The target is the cyanophage baseplate Pam3 plug gp18 domain-containing protein from Cronobacter.

Target sequence: MGNYEIPLTPDNQHFSIDLNGSTYQLRLIWRDGAWIMDIEDTAGQRRLNGLPLLPGVDLLAQHSHLAFGFALRVVSDDGAPPGENTLGITSRLYVLTEPL

Starting minibinder sequence: HNLSNEVYHIPGVILQIIDINLKGPVVLNLKLPSDVKGYLVVFIPYNSKTKKAKRLVVRAKSVKEVEKAIKEVIKEARKKGFDILKVFIFPLN

Predicted starting complex, target first:
């Protein structure tokens, strides 16, 4: 079971992470009033840039052709998108490799 | 504790997540397997008044070292005025 919270801070950040057996680079930037995520596998073959962090959806839902094999979901205590100071604190990013 | 800024890597399996209220008593109950080569411990202290967080990363070779690192970070985070500490524990290969 690979469902867990990805540890984030409310800072611009860039790191690598293993998700569903592959290694990705994640970049999170506060831009224009929203947290924006970029994700790229380390081979550079699958890239998504400019994903806004929004609760209530799988951030990858419109990109099933890339076959990531996991979902990314934001859960916020107040149901709102993550604010500048709430990322990783009251607005959490989860990876889901199993459908519940 | 050393923080790796260059390429900070999160393994694909979580061992334990611990949310700590630094303003109250803390009881650590680590439930870690002993059959891993080591532990990556990610600390995120947060100050709810200033809205600032930090990230600290510690590598440990034993459960005893993990426990020691958590206790030390709790002490330092309290000194610096943090009121919340998130702890993520991952296995190392």
């Amino acid at each position: 079971m690979g469902n867990y919270e990805i540890p984030l801070t409310p800072d611009n950040q860039h790191f690598s992470i293993d998700l569903n057996g592959s290694t990705y680079q994640l970049r999170l930037i506060w831009r224009d009033g929203a947290w924006i995520m970029d994700i790229e596998d380390t081979a550079g073959q699958r890239r998504l840039n400019g994903l806004p962090l929004l609760p209530g959806v799988d951030l990858l839902a419109q990109h099933s052709h890339l076959a990531f094999g996991f979902a990314l979901r934001v859960v916020s205590d107040d149901g709102a998108p993550p604010g500048e100071n709430t990322l990783g604190i009251t607005s959490r990013l989860y990876v889901l490799t199993e459908p519940l | 504790h050393n923080l790796s800024n260059e390429v900070y890597h999160i393994p694909g399996v979580i061992l334990q997540i611990i949310d700590i209220n630094l303003k109250g008593p803390v009881v650590l109950n680590l439930k870690l397997p002993s059959d891993v080569k080591g532990y990556l411990v990610v600390f995120i202290p947060y100050n709810s008044k200033t809205k600032k967080a930090k990230r600290l990363v510690v590598r440990a070779k034993s459960v005893k070292e993990v426990e020691k690192a958590i206790k030390e970070v709790i002490k330092e985070a309290r000194k610096k005025g943090f009121d919340i500490l998130k702890v993520f524990i991952f296995p190392l290969n």

All structures and binding effects described here come from computation, not measurement.

The mutant with N to L at position 2, I to L at position 14 and I to K at position 84 of the binder is predicted to gain affinity over the starting design. Positions 2 and 84 make no lasting contact before or after, and loop residue L14 rests against target Y4 as isoleucine did. Binder V13 now meets target M1 and Y4, and binder V42 meets target P7, while binder H9 stops packing on target D18 and binder P11 loses its backbone hydrogen bond to target Y4. Broader nonpolar contact may explain the gain, though no single mutation can be credited. All three are carried forward.

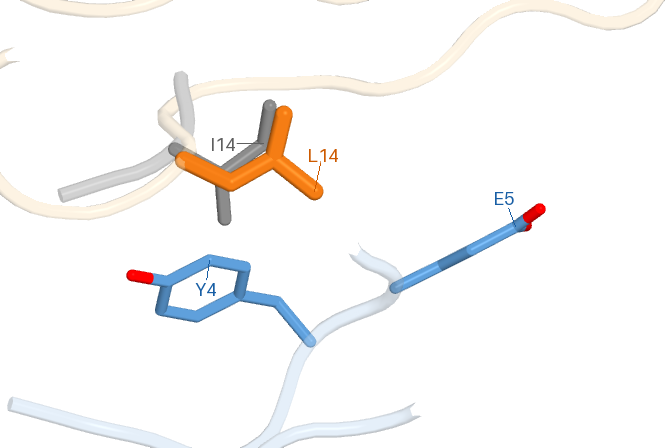
I to L at position 14 near target Y4 and E5, with the old side chain gray, the new one orange and target residues blue. Throughout, dashed lines are the polar contacts of just the one model drawn; the text follows the consensus of the predictions, so the two can differ.

Compared with the best design so far, Y to I at position 8, K to R at position 51 and R to K at position 55 produce much looser predicted binding. In the binder's first strand, I8 keeps the backbone hydrogen bond to target S16 but loses tyrosine's packing against target F15, and binder V13 leaves target Y4. These losses probably outweigh the added contacts of R51 with target T86 and of K55 with target T9 and Q13.

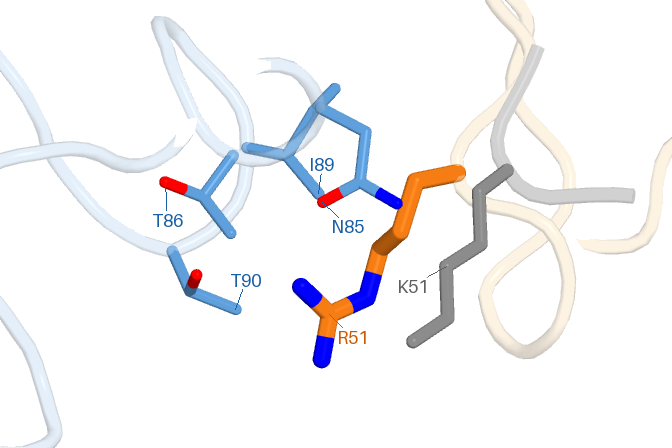
K to R at position 51, with target N85, T86, I89 and T90.

Adding Y to K at position 46, A to N at position 53 and F to H at position 88 should make binding much weaker. The original side chains cover target I89, T9 and P10, and E5 and P7, respectively. The mutant cannot be placed reliably on the target, so its contacts are unknown, but polar replacements plausibly suit this largely nonpolar surface poorly.

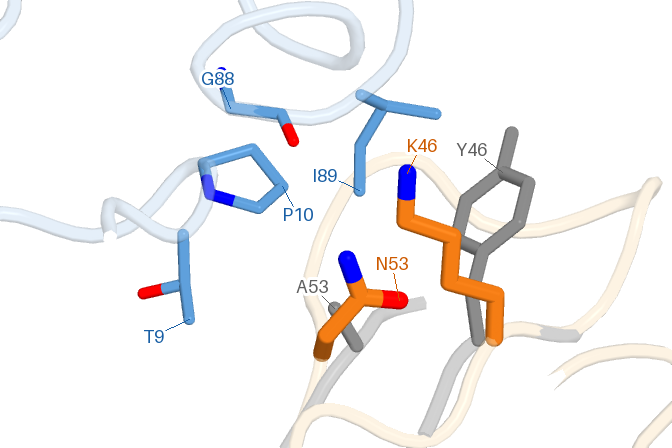
A to N at position 53 and Y to K at position 46, overlaid on the earlier pose with target T9, P10, G88 and I89.

For Y to F at position 8, I to K at position 10 and K to Y at position 51, the predicted change in binding is a large decrease. No dependable bound arrangement emerges. Binder I10 normally sits among target P7, F15 and I17, where burying a charged lysine would be costly. That is the likeliest cause, although the accompanying mutations may contribute.

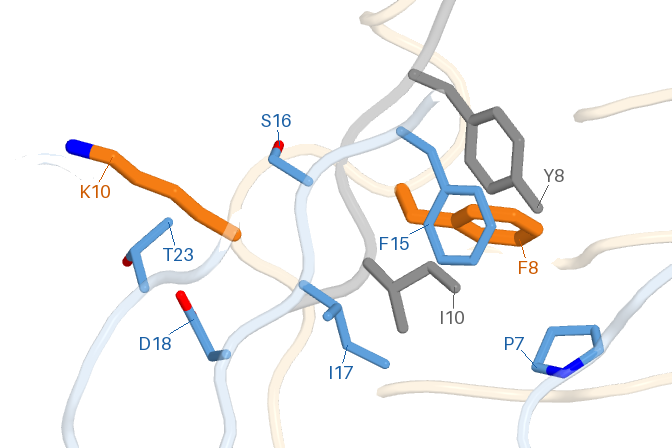
Y to F at position 8 and I to K at position 10, overlaid on the earlier pose with target P7, F15, S16, I17, D18 and T23.

The mutant with Y to I at position 8, I to V at position 44 and R to A at position 55 is expected to lose much of its affinity. Its placement is uncertain. All three side chains shrink, which could strip cover from target F15 at position 8, from target P7 and T9 at position 44, and from the lightly touched target T9 and Q13 at position 55.

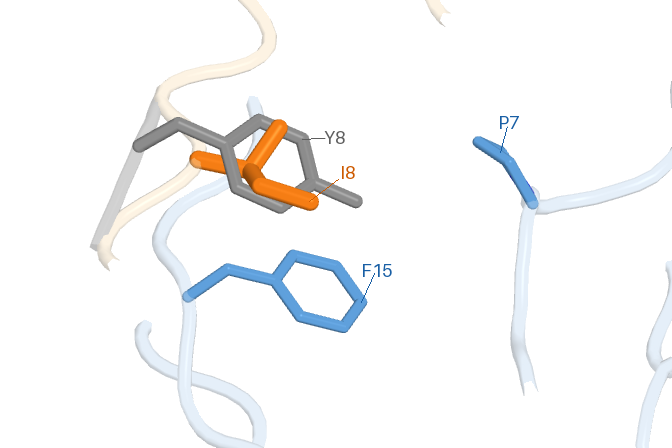
Y to I at position 8, overlaid on the earlier pose with target P7 and F15.

Against the best design so far, I to V at position 10, F to L at position 88 and F to Y at position 90 give far looser modelled binding. All three original residues converge on target P7, whose ring favors close nonpolar neighbors. Two smaller side chains and an added hydroxyl may spoil that enclosure, though there is no trustworthy complex to confirm it.

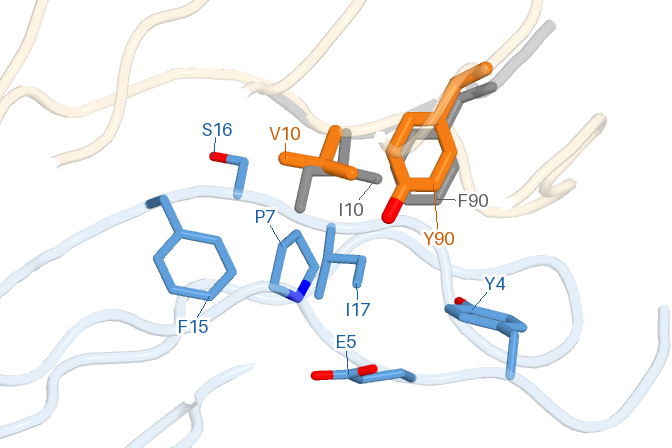
I to V at position 10 and F to Y at position 90, with target Y4, E5, P7, F15, S16 and I17.

Adding V to W at position 42 is predicted to make binding much weaker. Tryptophan still reaches target P7 from the binder's third strand, but binder V13 loses target M1 and Y4, while binder R55 gains packing and a hydrogen bond with target T9. The bulky ring seems to shift the interface at a site better sized for valine.

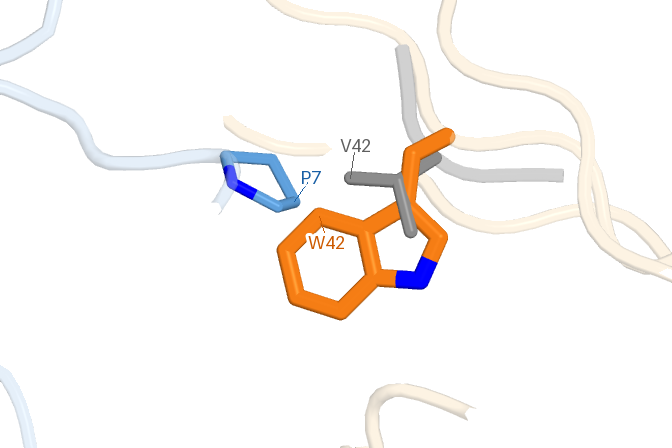
V to W at position 42, beside target P7.

For V to S at position 13, I to L at position 44 and Y to M at position 46, the computed effect is a large drop in affinity. S13 only grazes target M1 and Y4, L44 loses target P7 and merely brushes L8 and T9, and M46 gives up target I89. The decline probably reflects thinner packing across these patches.

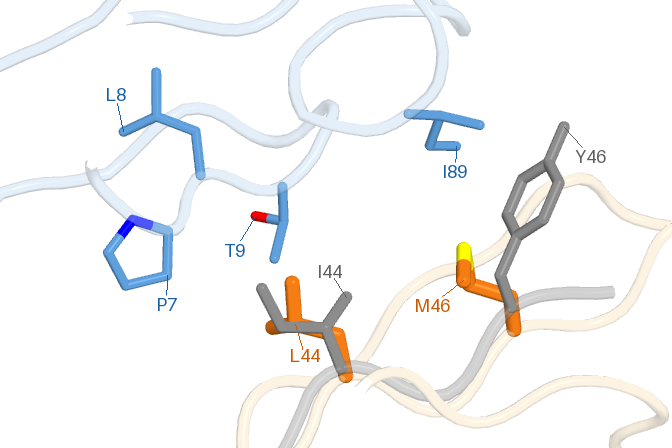
I to L at position 44 and Y to M at position 46, with target P7, L8, T9 and I89.

The mutant with I to S at position 17 is predicted to gain affinity. In the binder's second strand, isoleucine only skims target E5, and serine makes no stable contact. Elsewhere, the backbone of binder G12 gains a hydrogen bond to target D18, and binder I44 reaches target L8. The benefit appears indirect: removing a greasy group beside an acid may let the partners settle together. This mutation is kept.

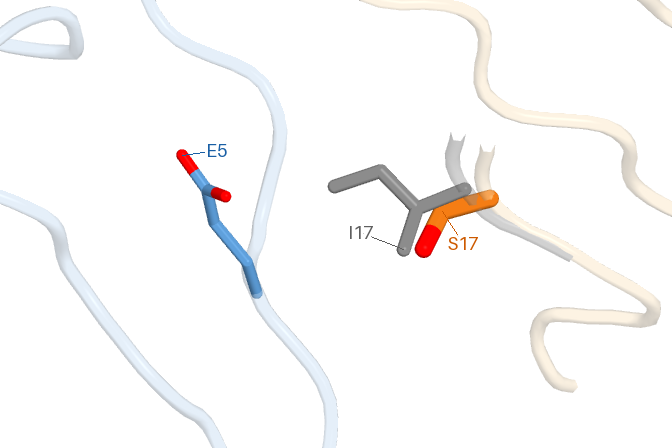
I to S at position 17, near target E5.

Compared with this new best design so far, E to G at position 6, V to D at position 7 and D to E at position 19 produce about equivalent predicted binding. None of the original residues holds the target steadily. G6 and D7 now brush target H14, and the longer E19 forms a salt bridge with target R92. Such a pair may barely repay the cost of shedding water. The mutations are not retained.

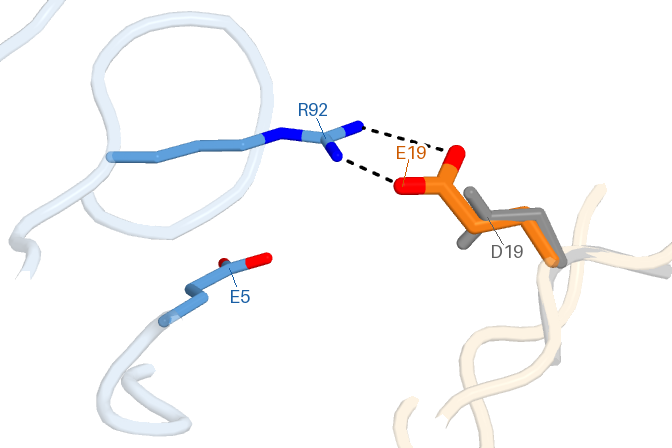
D to E at position 19, with target E5 and R92.

Adding Y to W at position 8, V to Q at position 13 and F to W at position 88 should weaken binding greatly. Both tryptophans preserve the earlier contacts, W88 adds a hydrogen bond to the backbone of target E5, and binder F90 reaches target Y4. However, Q13 leaves target Y4 and scarcely meets M1, and binder G12 loses its bond to target D18. A loosened loop may be responsible, as may crowding by the larger rings.

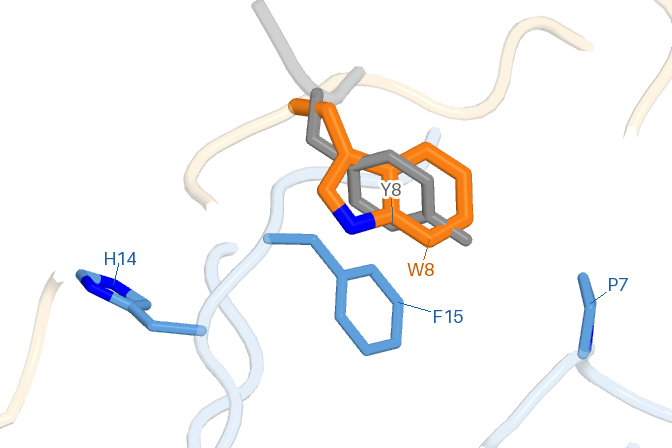
Y to W at position 8, with target P7, H14 and F15.

For P to R at position 11, the expected change in binding is a decrease. Like proline, arginine only grazes target D18, forming no salt bridge. Hydrogen bonds from binder H9 to target S16 and from binder G12 to target D18 disappear, despite some new packing by binder H9 and F90. Proline's rigidity may hold its neighbors in position where the strand becomes a loop.

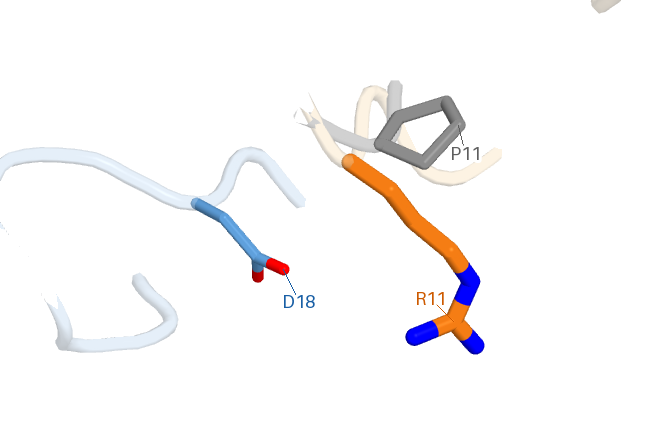
P to R at position 11, beside target D18.

The mutant with I to L at position 10 is predicted to lose affinity. Leucine keeps the packing on target P7, F15 and I17 and the backbone bonds to target S16 and D18. Nearby, binder G12 now bonds to the backbone of target D18, and binder V13 loses target Y4. The contacts explain little, but isoleucine's beta-branched shape may fit both strand and pocket better.

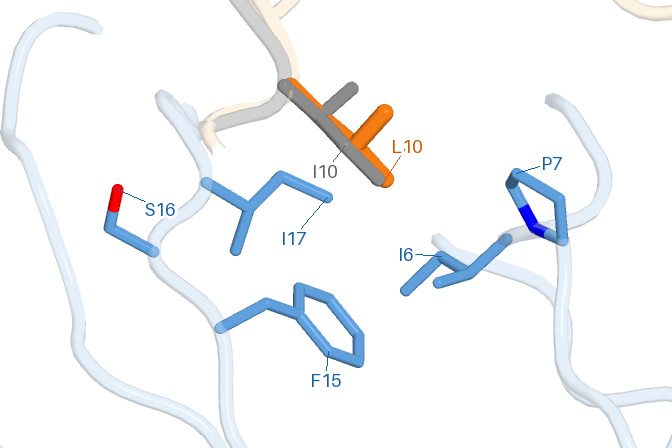
I to L at position 10, with target I6, P7, F15, S16 and I17.

Relative to the best design so far, I to L at position 10, P to V at position 11 and K to I at position 86 produce much looser computed binding. No reliable complex is found. Beyond a leucine that is unfavorable alone and the loss of proline, I86 cannot reproduce lysine's salt bridge with target E5 or its hydrogen bond to the backbone of target G88. These costs may add up.

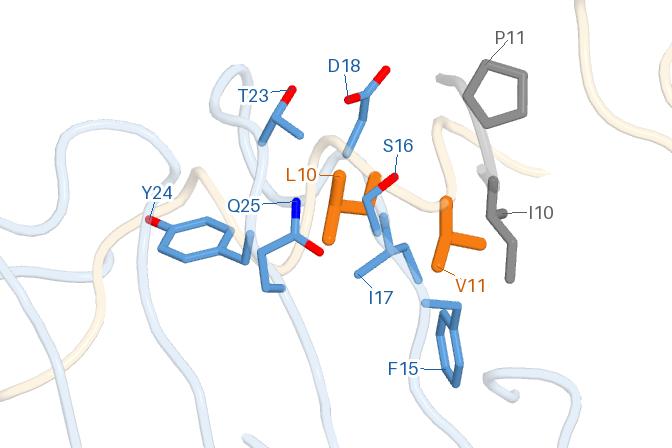
I to L at position 10 and P to V at position 11, overlaid on the earlier pose with target F15 to D18 and T23 to Q25.

Adding Y to K at position 8, I to A at position 10 and K to Q at position 86 is expected to make binding far weaker. The binding mode is unresolved. Presumably K8 is a poor substitute for a ring against target F15, A10 underfills the hydrophobic pocket, and neutral Q86 forfeits the charge pairing with target E5.

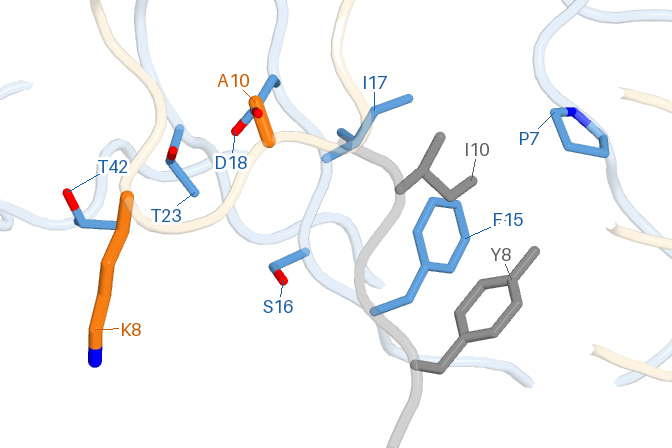
I to A at position 10 and Y to K at position 8, overlaid on the earlier pose with target P7, F15 to D18, T23 and T42.

For R to K at position 59, the predicted change in binding is essentially none. Neither side chain engages the target from this spot in the binder's fourth strand, and the positive charge is conserved. R59 stays.

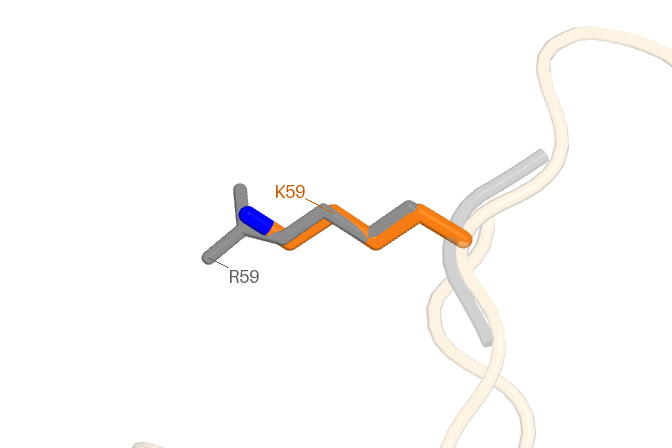
R to K at position 59, with no target residue close enough to draw.

The mutant with Y to M at position 46, K to T at position 51 and K to N at position 54 is predicted to lose a great deal of affinity. M46 still contacts target I89, but T51 keeps only target N85 and loses I89, and N54 drops a faint contact with target T9. Binder I44 and A53 lose target L8 and P10, respectively. A new salt bridge between binder K52 and target D11 apparently cannot offset the reduced packing.

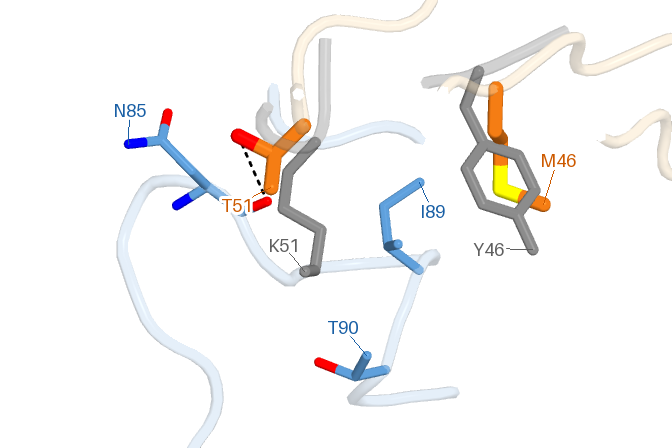
K to T at position 51 and Y to M at position 46, with target N85, I89 and T90.

The best design overall carries L2, L14, S17 and K84, and has a confidently modelled interface and better predicted binding than the start: HLLSNEVYHIPGVLLQSIDINLKGPVVLNLKLPSDVKGYLVVFIPYNSKTKKAKRLVVRAKSVKEVEKAIKEVIKEARKKGFDKLKVFIFPLN

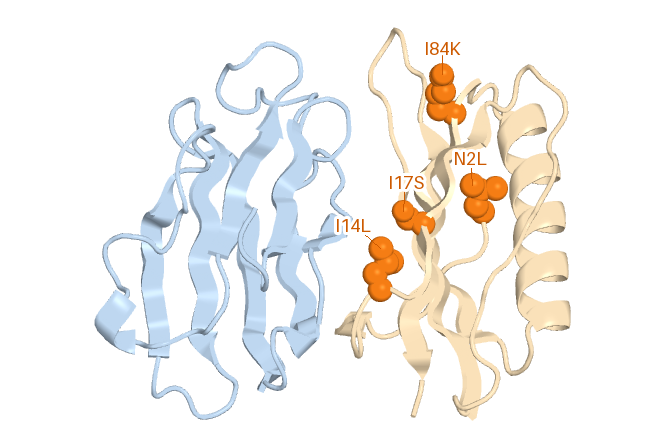
The whole final complex, with the target pale blue, the binder pale orange and side chains that differ from the start as orange spheres.

The predictions favor a binder strand that pairs backbone to backbone with target S16 and D18. Along it, Y8 lies against target F15, H9 supplies hydrogen bonds, and I10 fills the pocket of target P7, F15 and I17, where even leucine does worse. The following binder loop does best with P11, with G12 bonded to target D18, and with nonpolar V13 and L14 against target Y4. At binder position 17, small polar serine is preferred to isoleucine.

Around target P7, the favored binder surface combines a compact V42 with hydrophobic I44, F88 and F90. At the rim, binder Y46 and K51 cover target I89, and binder K86 pairs with target E5. Among these positions, only 10, 11, 17 and 42 are tested singly, so the other preferences are less certain. The predictions argue against putting polar or charged groups into the nonpolar patches, shrinking the side chains that cover them, adding tryptophan's bulk at position 42, or trading packing for a peripheral salt bridge.